The target is a carbohydrate kinase PfkB domain-containing protein.

Target sequence: MIANEGEIRDISDIDEPEQAACWLLARGPEWVVVTLGARGALLVRADQAVHLPALPAVAADTSGAGDVF

Starting minibinder: MKKLTFPLTPEFVAQFKEAVKESSSGEEGKKLLEELDKIIEALKSKDEEEKLEAAVAMAEVIIAFDLEEFLKRFPQYAKS

Backbone model:
Amino acid sequence: MIANEGEIRDISDIDEPEQAACWLLARGPEWVVVTLGARGALLVRADQAVHLPALPAVAADTSGAGDVF
Amino acid sequence: MKKLTFPLTPEFVAQFKEAVKESSSGEEGKKLLEELDKIIEALKSKDEEEKLEAAVAMAEVIIAFDLEEFLKRFPQYAKS
């Protein structure tokens, strides 16, 4: 099961994504992936939480994009 | 709960790829290696949507493979 932070928070009524994923695991799925936007992804299953942080590009390569959706 | 952090860098993904090569064969292993190559290319992109998709894809590879097999070959990640 894959959800973003807002979705898993809405379902669980829990603000912290890792705790919300643990709550959801107790309800049936064998694993949960929470997408964290620019901070990457959090995989939770069994007795493991794996965080895959995607480091933002803070170098000069931001000049072309700006803050547009 | 055991908490692990794997920095999503081309180096990390390349090391994961080595574990897949050493412990998998046939069509399933080939598909994982192809997905890992796509992840490496996506991480070089400046497009945030591609990087988000790469993080999800990497999570799915970890689920489909065997995290314990990876940690046996690269134990430095077991205590990150």

All structures and binding outcomes here are computed predictions, not laboratory measurements.

## Position 1

Would proline in place of the binder's Met1, which touches target Cys22, Asp47, Gln48 and Ala49, tighten or loosen the predicted grip?

Loosen it greatly. No reliable complex emerges, so contacts cannot explain why. The starting design remains the incumbent, the best so far.

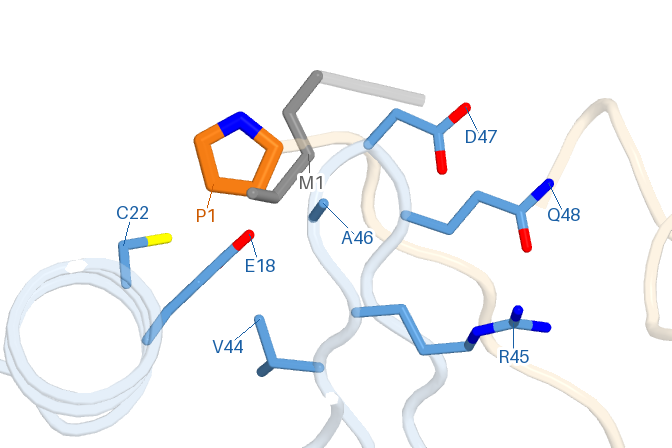
Proline (orange) in place of Met1 (gray), with target residues in blue, including Cys22, Asp47 and Gln48. The close-ups each come from a single predicted structure, whose polar contacts are dashed; some don't hold up in repeat predictions, and the text doesn't count them.

## Positions 51 and 63

Binder Lys51 has no steady contact, while Ile63 meets target Trp31 and Leu43. What do methionine in place of Lys51 and glutamine in place of Ile63 do to predicted affinity?

They reduce it. Gln63 keeps both contacts and adds hydrogen bonds to target Trp31 and, through the backbone, Arg45. Binder Met51 and Leu52 reach target Leu55. Polar glutamine may suit its greasy surroundings poorly, though either substitution could be responsible.

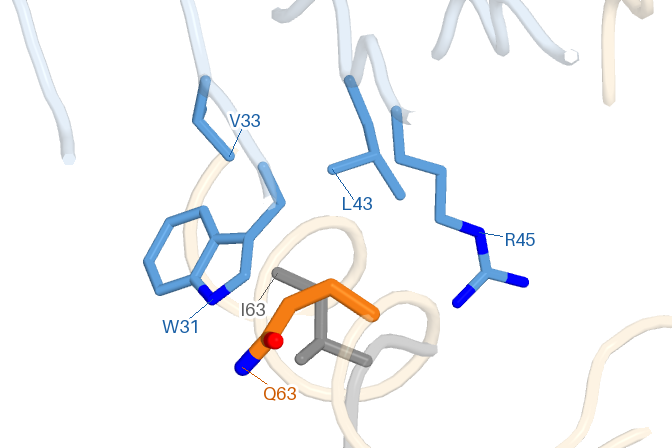
Glutamine in place of Ile63, with target Trp31, Leu43 and Arg45.

## Positions 7 and 46

In the binder's loops, Pro7 grazes target Pro53 and Lys46 has no lasting partner. Do leucine in place of Pro7 and arginine in place of Lys46 render the binder less effective?

Yes, far less, by prediction. The design finds no dependable placement. Proline's rigidity may help shape its loop, but its effect is not isolated.

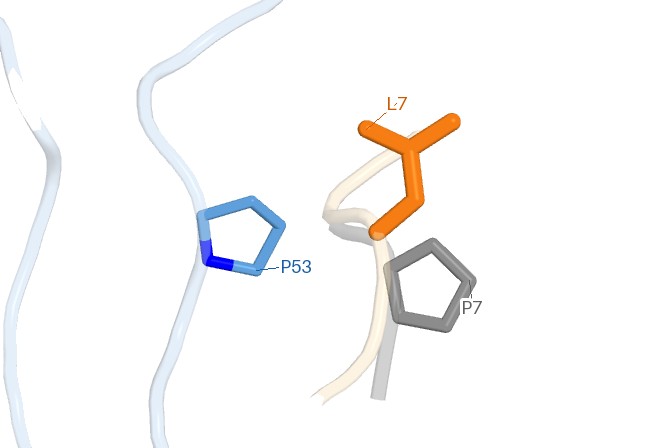
Leucine in place of Pro7, with target Pro53.

## Positions 6 and 67

Binder Phe6 lies against target Val50 and Leu52 and shares backbone hydrogen bonding with His51. Binder Leu67 skims target Arg45, Gln48 and Val50. With tyrosine in place of Phe6 and methionine in place of Leu67, does the design bind more tightly than the incumbent?

No, predicted binding is much weaker, with no trustworthy pose. This hydrophobic patch may disfavor a polar group on the ring, although Met67 could also contribute.

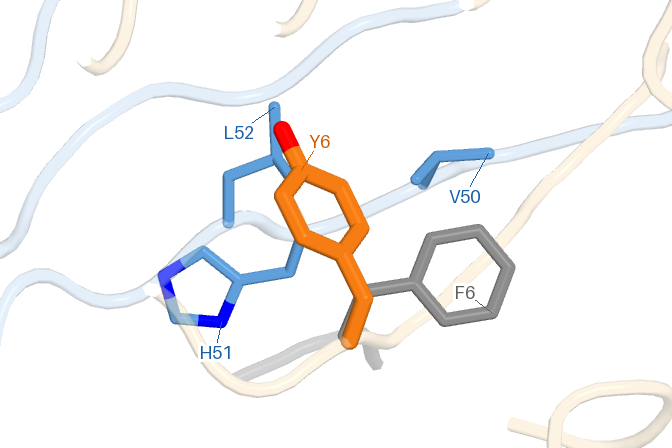
Tyrosine in place of Phe6, overlaid on the earlier pose with target Val50, His51 and Leu52.

## Positions 3 and 46

Binder Lys3 forms a salt bridge with target Glu18, while binder Lys46 makes no steady contact. Is a design with alanine in place of Lys3 and arginine in place of Lys46 predicted to be the better binder?

No, it is predicted to be far worse, and its placement is uncertain. Losing the salt bridge is a plausible cause, but Arg46 also appears in an earlier setback.

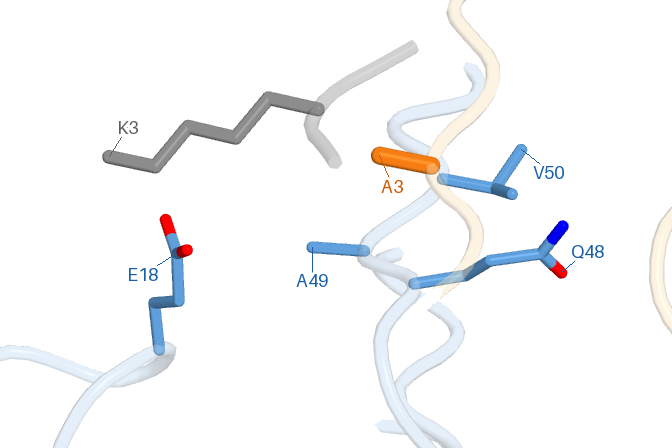
Alanine in place of Lys3, overlaid on the earlier pose with target Glu18 and Ala49.

## Positions 2 and 63

Binder Lys2 pairs its backbone with target Asp47 and Ala49, and binder Ile63 touches target Trp31 and Leu43. Do arginine in place of Lys2 and alanine in place of Ile63 bring about stronger binding?

Yes, stronger binding is predicted, and this design becomes the incumbent. Both positions keep their partners. Binder Leu52 gains target Ala38 and Leu55, and binder Val56 gains target Thr35, while binder Leu4 loses target Val50. A small nonpolar residue may let the helix settle closer, though Arg2 could share the credit.

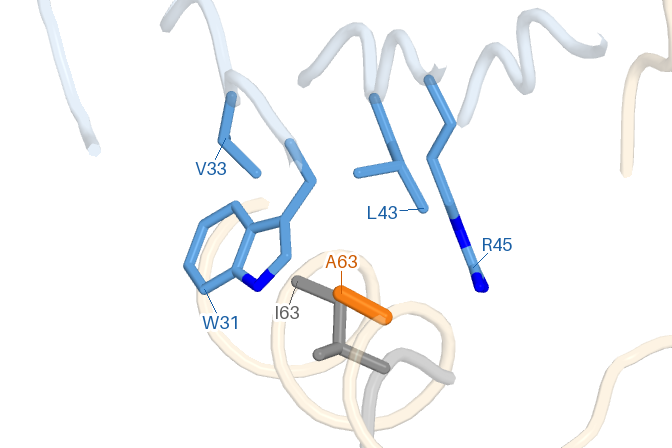
Alanine in place of Ile63, with target Trp31, Val33 and Leu43.

## Positions 5 and 6

Binder Thr5 touches target Pro53, and binder Phe6 engages target Val50, His51 and Leu52. Would phenylalanine in place of Thr5 and histidine in place of Phe6 tighten or loosen the modelled grip?

Loosen it sharply, leaving no credible pose. A more polar ring at position 6 is again a suspect, as is the added bulk next door.

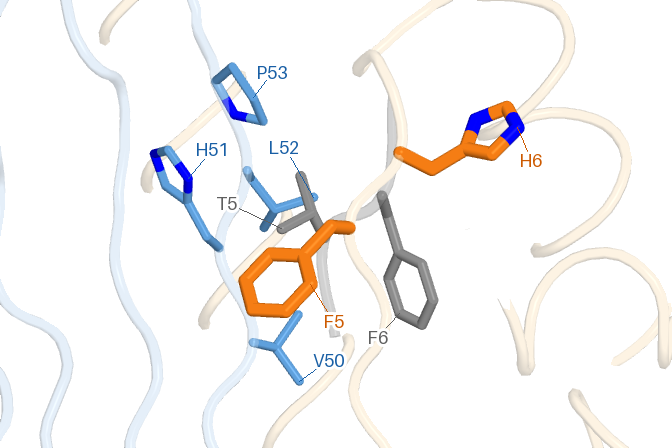
Phenylalanine in place of Thr5 and histidine in place of Phe6, overlaid on the earlier pose with target Val50 through Pro53.

## Position 51

The incumbent's Lys51 rests against target Leu55. What does arginine in its place do to computed affinity?

It reduces it greatly. Arg51 only brushes Leu55, and binder Glu48 and Leu52 lose that contact too. Since the charge is unchanged, arginine's broader tip may be what upsets the fit.

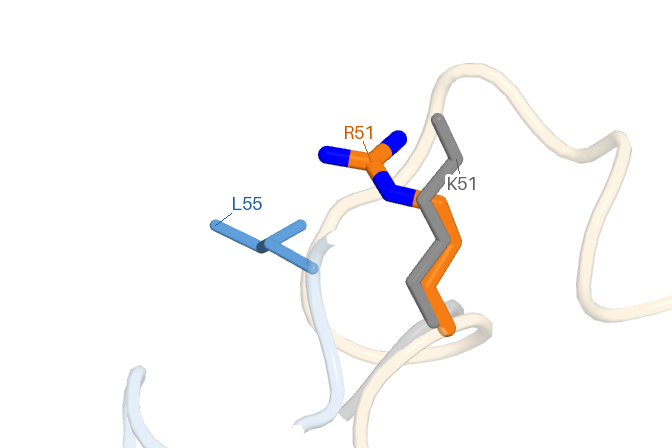
Arginine in place of Lys51, with target Leu55.

## Positions 4 and 58

Binder Leu4 pairs its backbone with target Ala49 and His51, and binder Met58 touches target Leu52. Do phenylalanine in place of Leu4 and valine in place of Met58 make the binder less effective?

Yes, much less in the prediction. Those contacts survive and Phe4 adds target Gln48 and Val50, but binder Glu48, Lys51 and Leu52 all release target Leu55. The changed side-chain sizes may together reseat the helix.

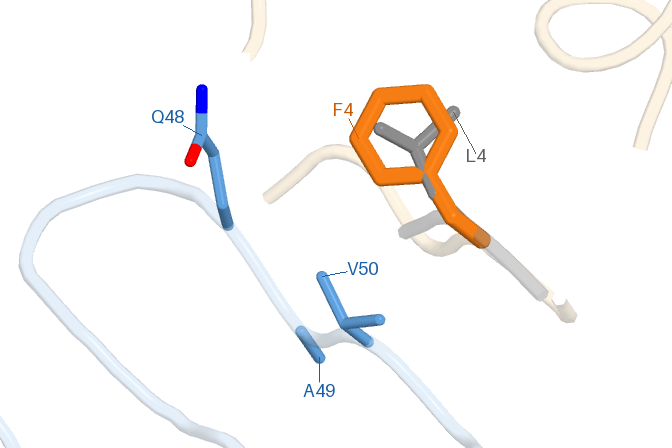
Phenylalanine in place of Leu4, with target Gln48, Ala49 and Val50.

## Positions 2 and 60

Binder Arg2 pairs its backbone with target Asp47 and Ala49, and binder Glu60 touches target Ile2. With lysine in place of both Arg2 and Glu60, is binding tighter than the incumbent's?

No, it is expected to be weaker. Both lysines keep those contacts, and Lys2 adds target Gln48. However, binder Leu52 loses target Ala38 and Leu55, and binder Ile62 loses a backbone hydrogen bond to target Arg45. Either the charge reversal or the loss of arginine might disturb the helix's fit.

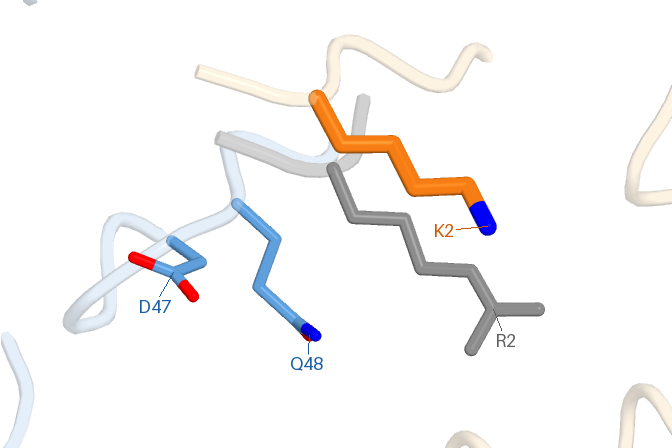
Lysine in place of Arg2, with target Asp47 and Gln48.

## Positions 3 and 52

Binder Lys3 has its salt bridge to target Glu18, and binder Leu52 covers target Gly37, Ala38 and Leu55. Are histidine in place of Lys3 and glutamate in place of Leu52 predicted to make a better binder?

Yes, it is predicted better, and both substitutions are carried forward. His3 touches and hydrogen-bonds to Glu18, Glu52 meets target Gly37, Ala38 and Ala54, and binder Leu4 regains target Val50. Histidine seems an adequate partner for Glu18, and glutamate may suit the exposed target backbone, but their effects cannot be separated.

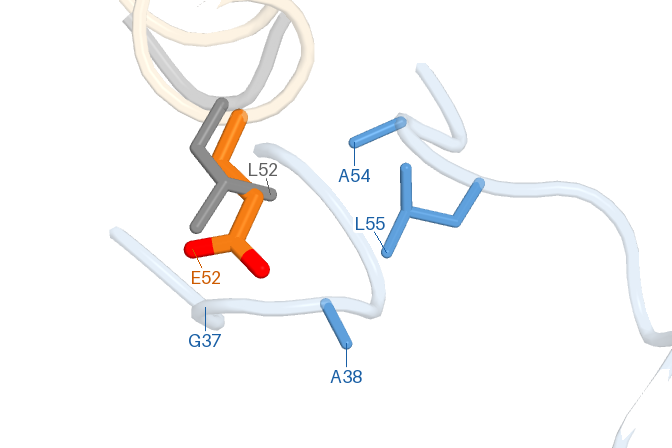
Glutamate in place of binder Leu52, with target Gly37, Ala38, Ala54 and Leu55.

## Position 1

Binder Met1 now touches target Cys22, Val44, Asp47, Gln48 and Ala49. Does proline in its place bring about stronger binding than the incumbent's?

Yes, computed binding strengthens, making this the new incumbent. Pro1 touches only Asp47 and Gln48. Binder Glu52 gains a hydrogen bond to the backbone of target Ala38, while binder Ile62 loses its bond to target Arg45. The same substitution fares badly in the starting design, so its value appears to depend on the intervening changes. The local contacts do not explain the reversal.

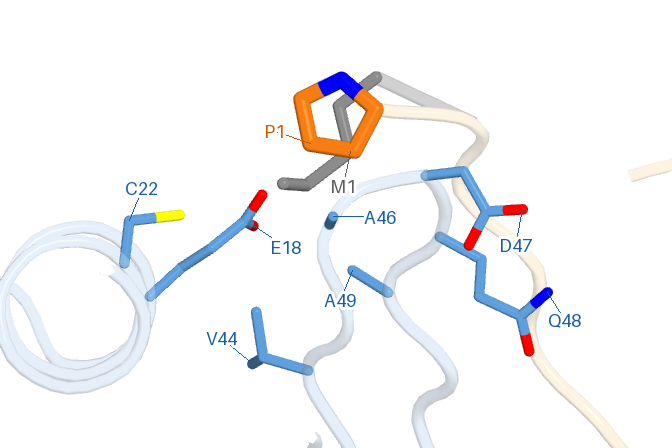
Proline in place of Met1, with target Cys22, Val44, Asp47, Gln48 and Ala49.

## Position 55

Would serine in place of the binder's Ala55, which sits against target Gly40 and Ala54, tighten or loosen the predicted grip?

Loosen it. Ser55 keeps Gly40 and hydrogen-bonds to the backbone of target Leu52 but gives up Ala54, and binder Glu48 loses target Leu55. The new bond may not repay the cost of burying a hydroxyl.

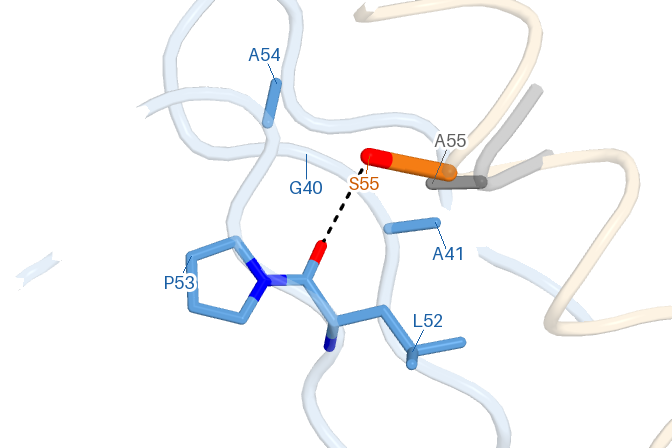
Serine in place of Ala55, with target Gly40, Leu52 and Ala54.

## Positions 4 and 48

Binder Leu4 pairs with the backbone of target Ala49 and His51, and binder Glu48 touches target Leu55. What do methionine in place of Leu4 and alanine in place of Glu48 do to modelled affinity?

They cut it steeply, and the binder shifts. Met4 merely grazes His51, and Ala48 has no steady partner. Binder His3 loses target Ala49, binder Ala55 loses target Ala54, and binder Glu52 loses its hydrogen bond to target Ala38. Weakened strand pairing probably matters, whichever substitution triggers it.

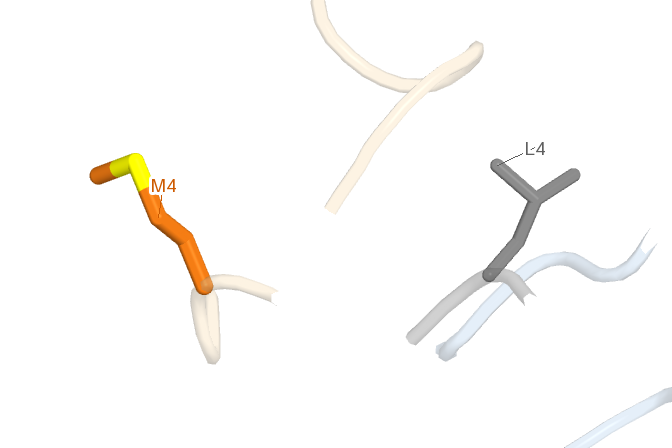
Methionine in place of Leu4, with the old binder overlaid on the new pose.

## Positions 5 and 60

Binder Thr5 touches target Pro53, and binder Glu60 touches target Ile2. Do asparagine in place of Thr5 and phenylalanine in place of Glu60 render the binder less effective?

Yes, predicted binding is far poorer. Phe60 keeps Ile2 and adds target Trp31, and binder Ile62 regains its bond to target Arg45. Yet Asn5 scarcely reaches target His51 and Pro53, and binder His3 and Val56 lose target Ala49 and Ile2, respectively. The strand may loosen, or the ring may crowd Val56.

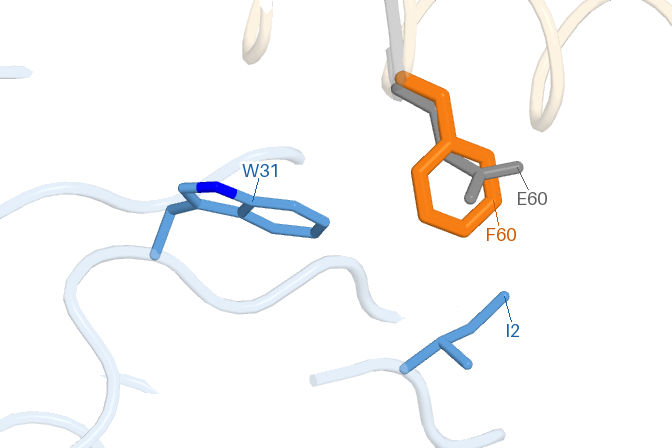
Phenylalanine in place of Glu60, with target Ile2 and Trp31.

## Positions 2 and 60

Binder Arg2 still pairs with target Asp47 and Ala49, and binder Glu60 meets target Ile2. With leucine in place of Arg2 and tryptophan in place of Glu60, does the design bind more tightly?

No, computed binding is much weaker, with no reliable complex to inspect. Trading charged side chains for hydrophobic ones may be unfavorable at either site.

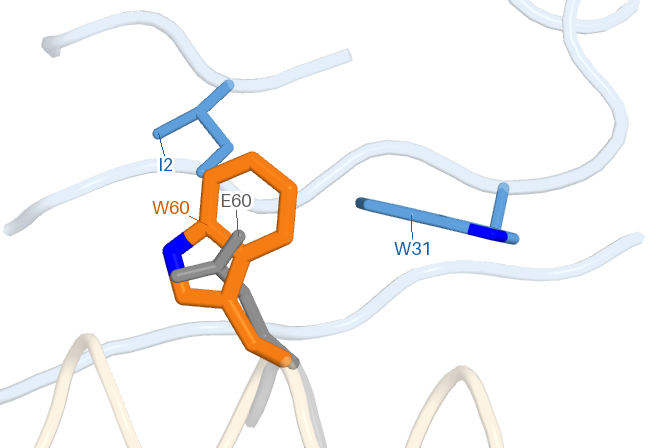
Tryptophan in place of Glu60, overlaid on the earlier pose with target Ile2 and Trp31.

## What the predictions favor

The best design carries Pro1, Arg2, His3, Glu52 and Ala63, and is predicted to bind far better than the start, with a confidently modelled interface.

Its sequence: PRHLTFPLTPEFVAQFKEAVKESSSGEEGKKLLEELDKIIEALKSKDEEEKEEAAVAMAEVIAAFDLEEFLKRFPQYAKS

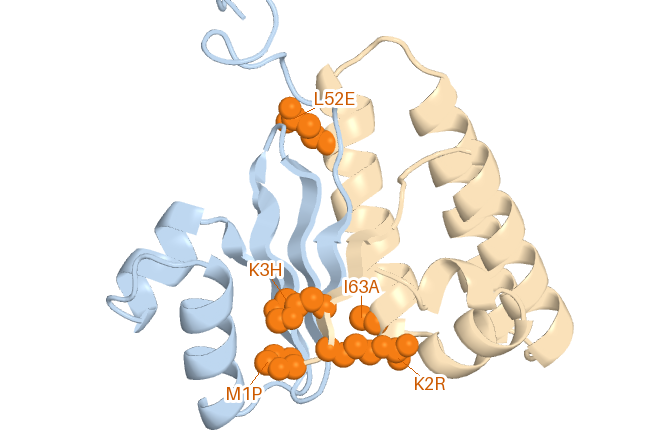
The final complex, with the target pale blue, the binder pale orange and side chains that differ from the start as orange spheres.

What does this target want from a binder?

The predictions favor a strand whose positions 2, 4 and 6 pair with the backbone of target Asp47, Ala49 and His51. Along it, they prefer Arg2, Leu4, Thr5, a hydrogen-bond donor at position 3 for target Glu18, and a nonpolar ring at position 6 for target Val50 and Leu52. Pro1 helps only in the improved background.

On the binder's helix, they favor alanine at positions 55 and 63, Glu52 beside target Ala38, and Glu48 and Lys51 against target Leu55. The binder's nonpolar Val56, Met58, Ala59 and Ile62 complete that face.

They disfavor serine at position 55 and arginine at position 51. Polar rings at position 6 and replacements for Leu4 or Glu60 also look worth avoiding, though that evidence comes only from paired substitutions.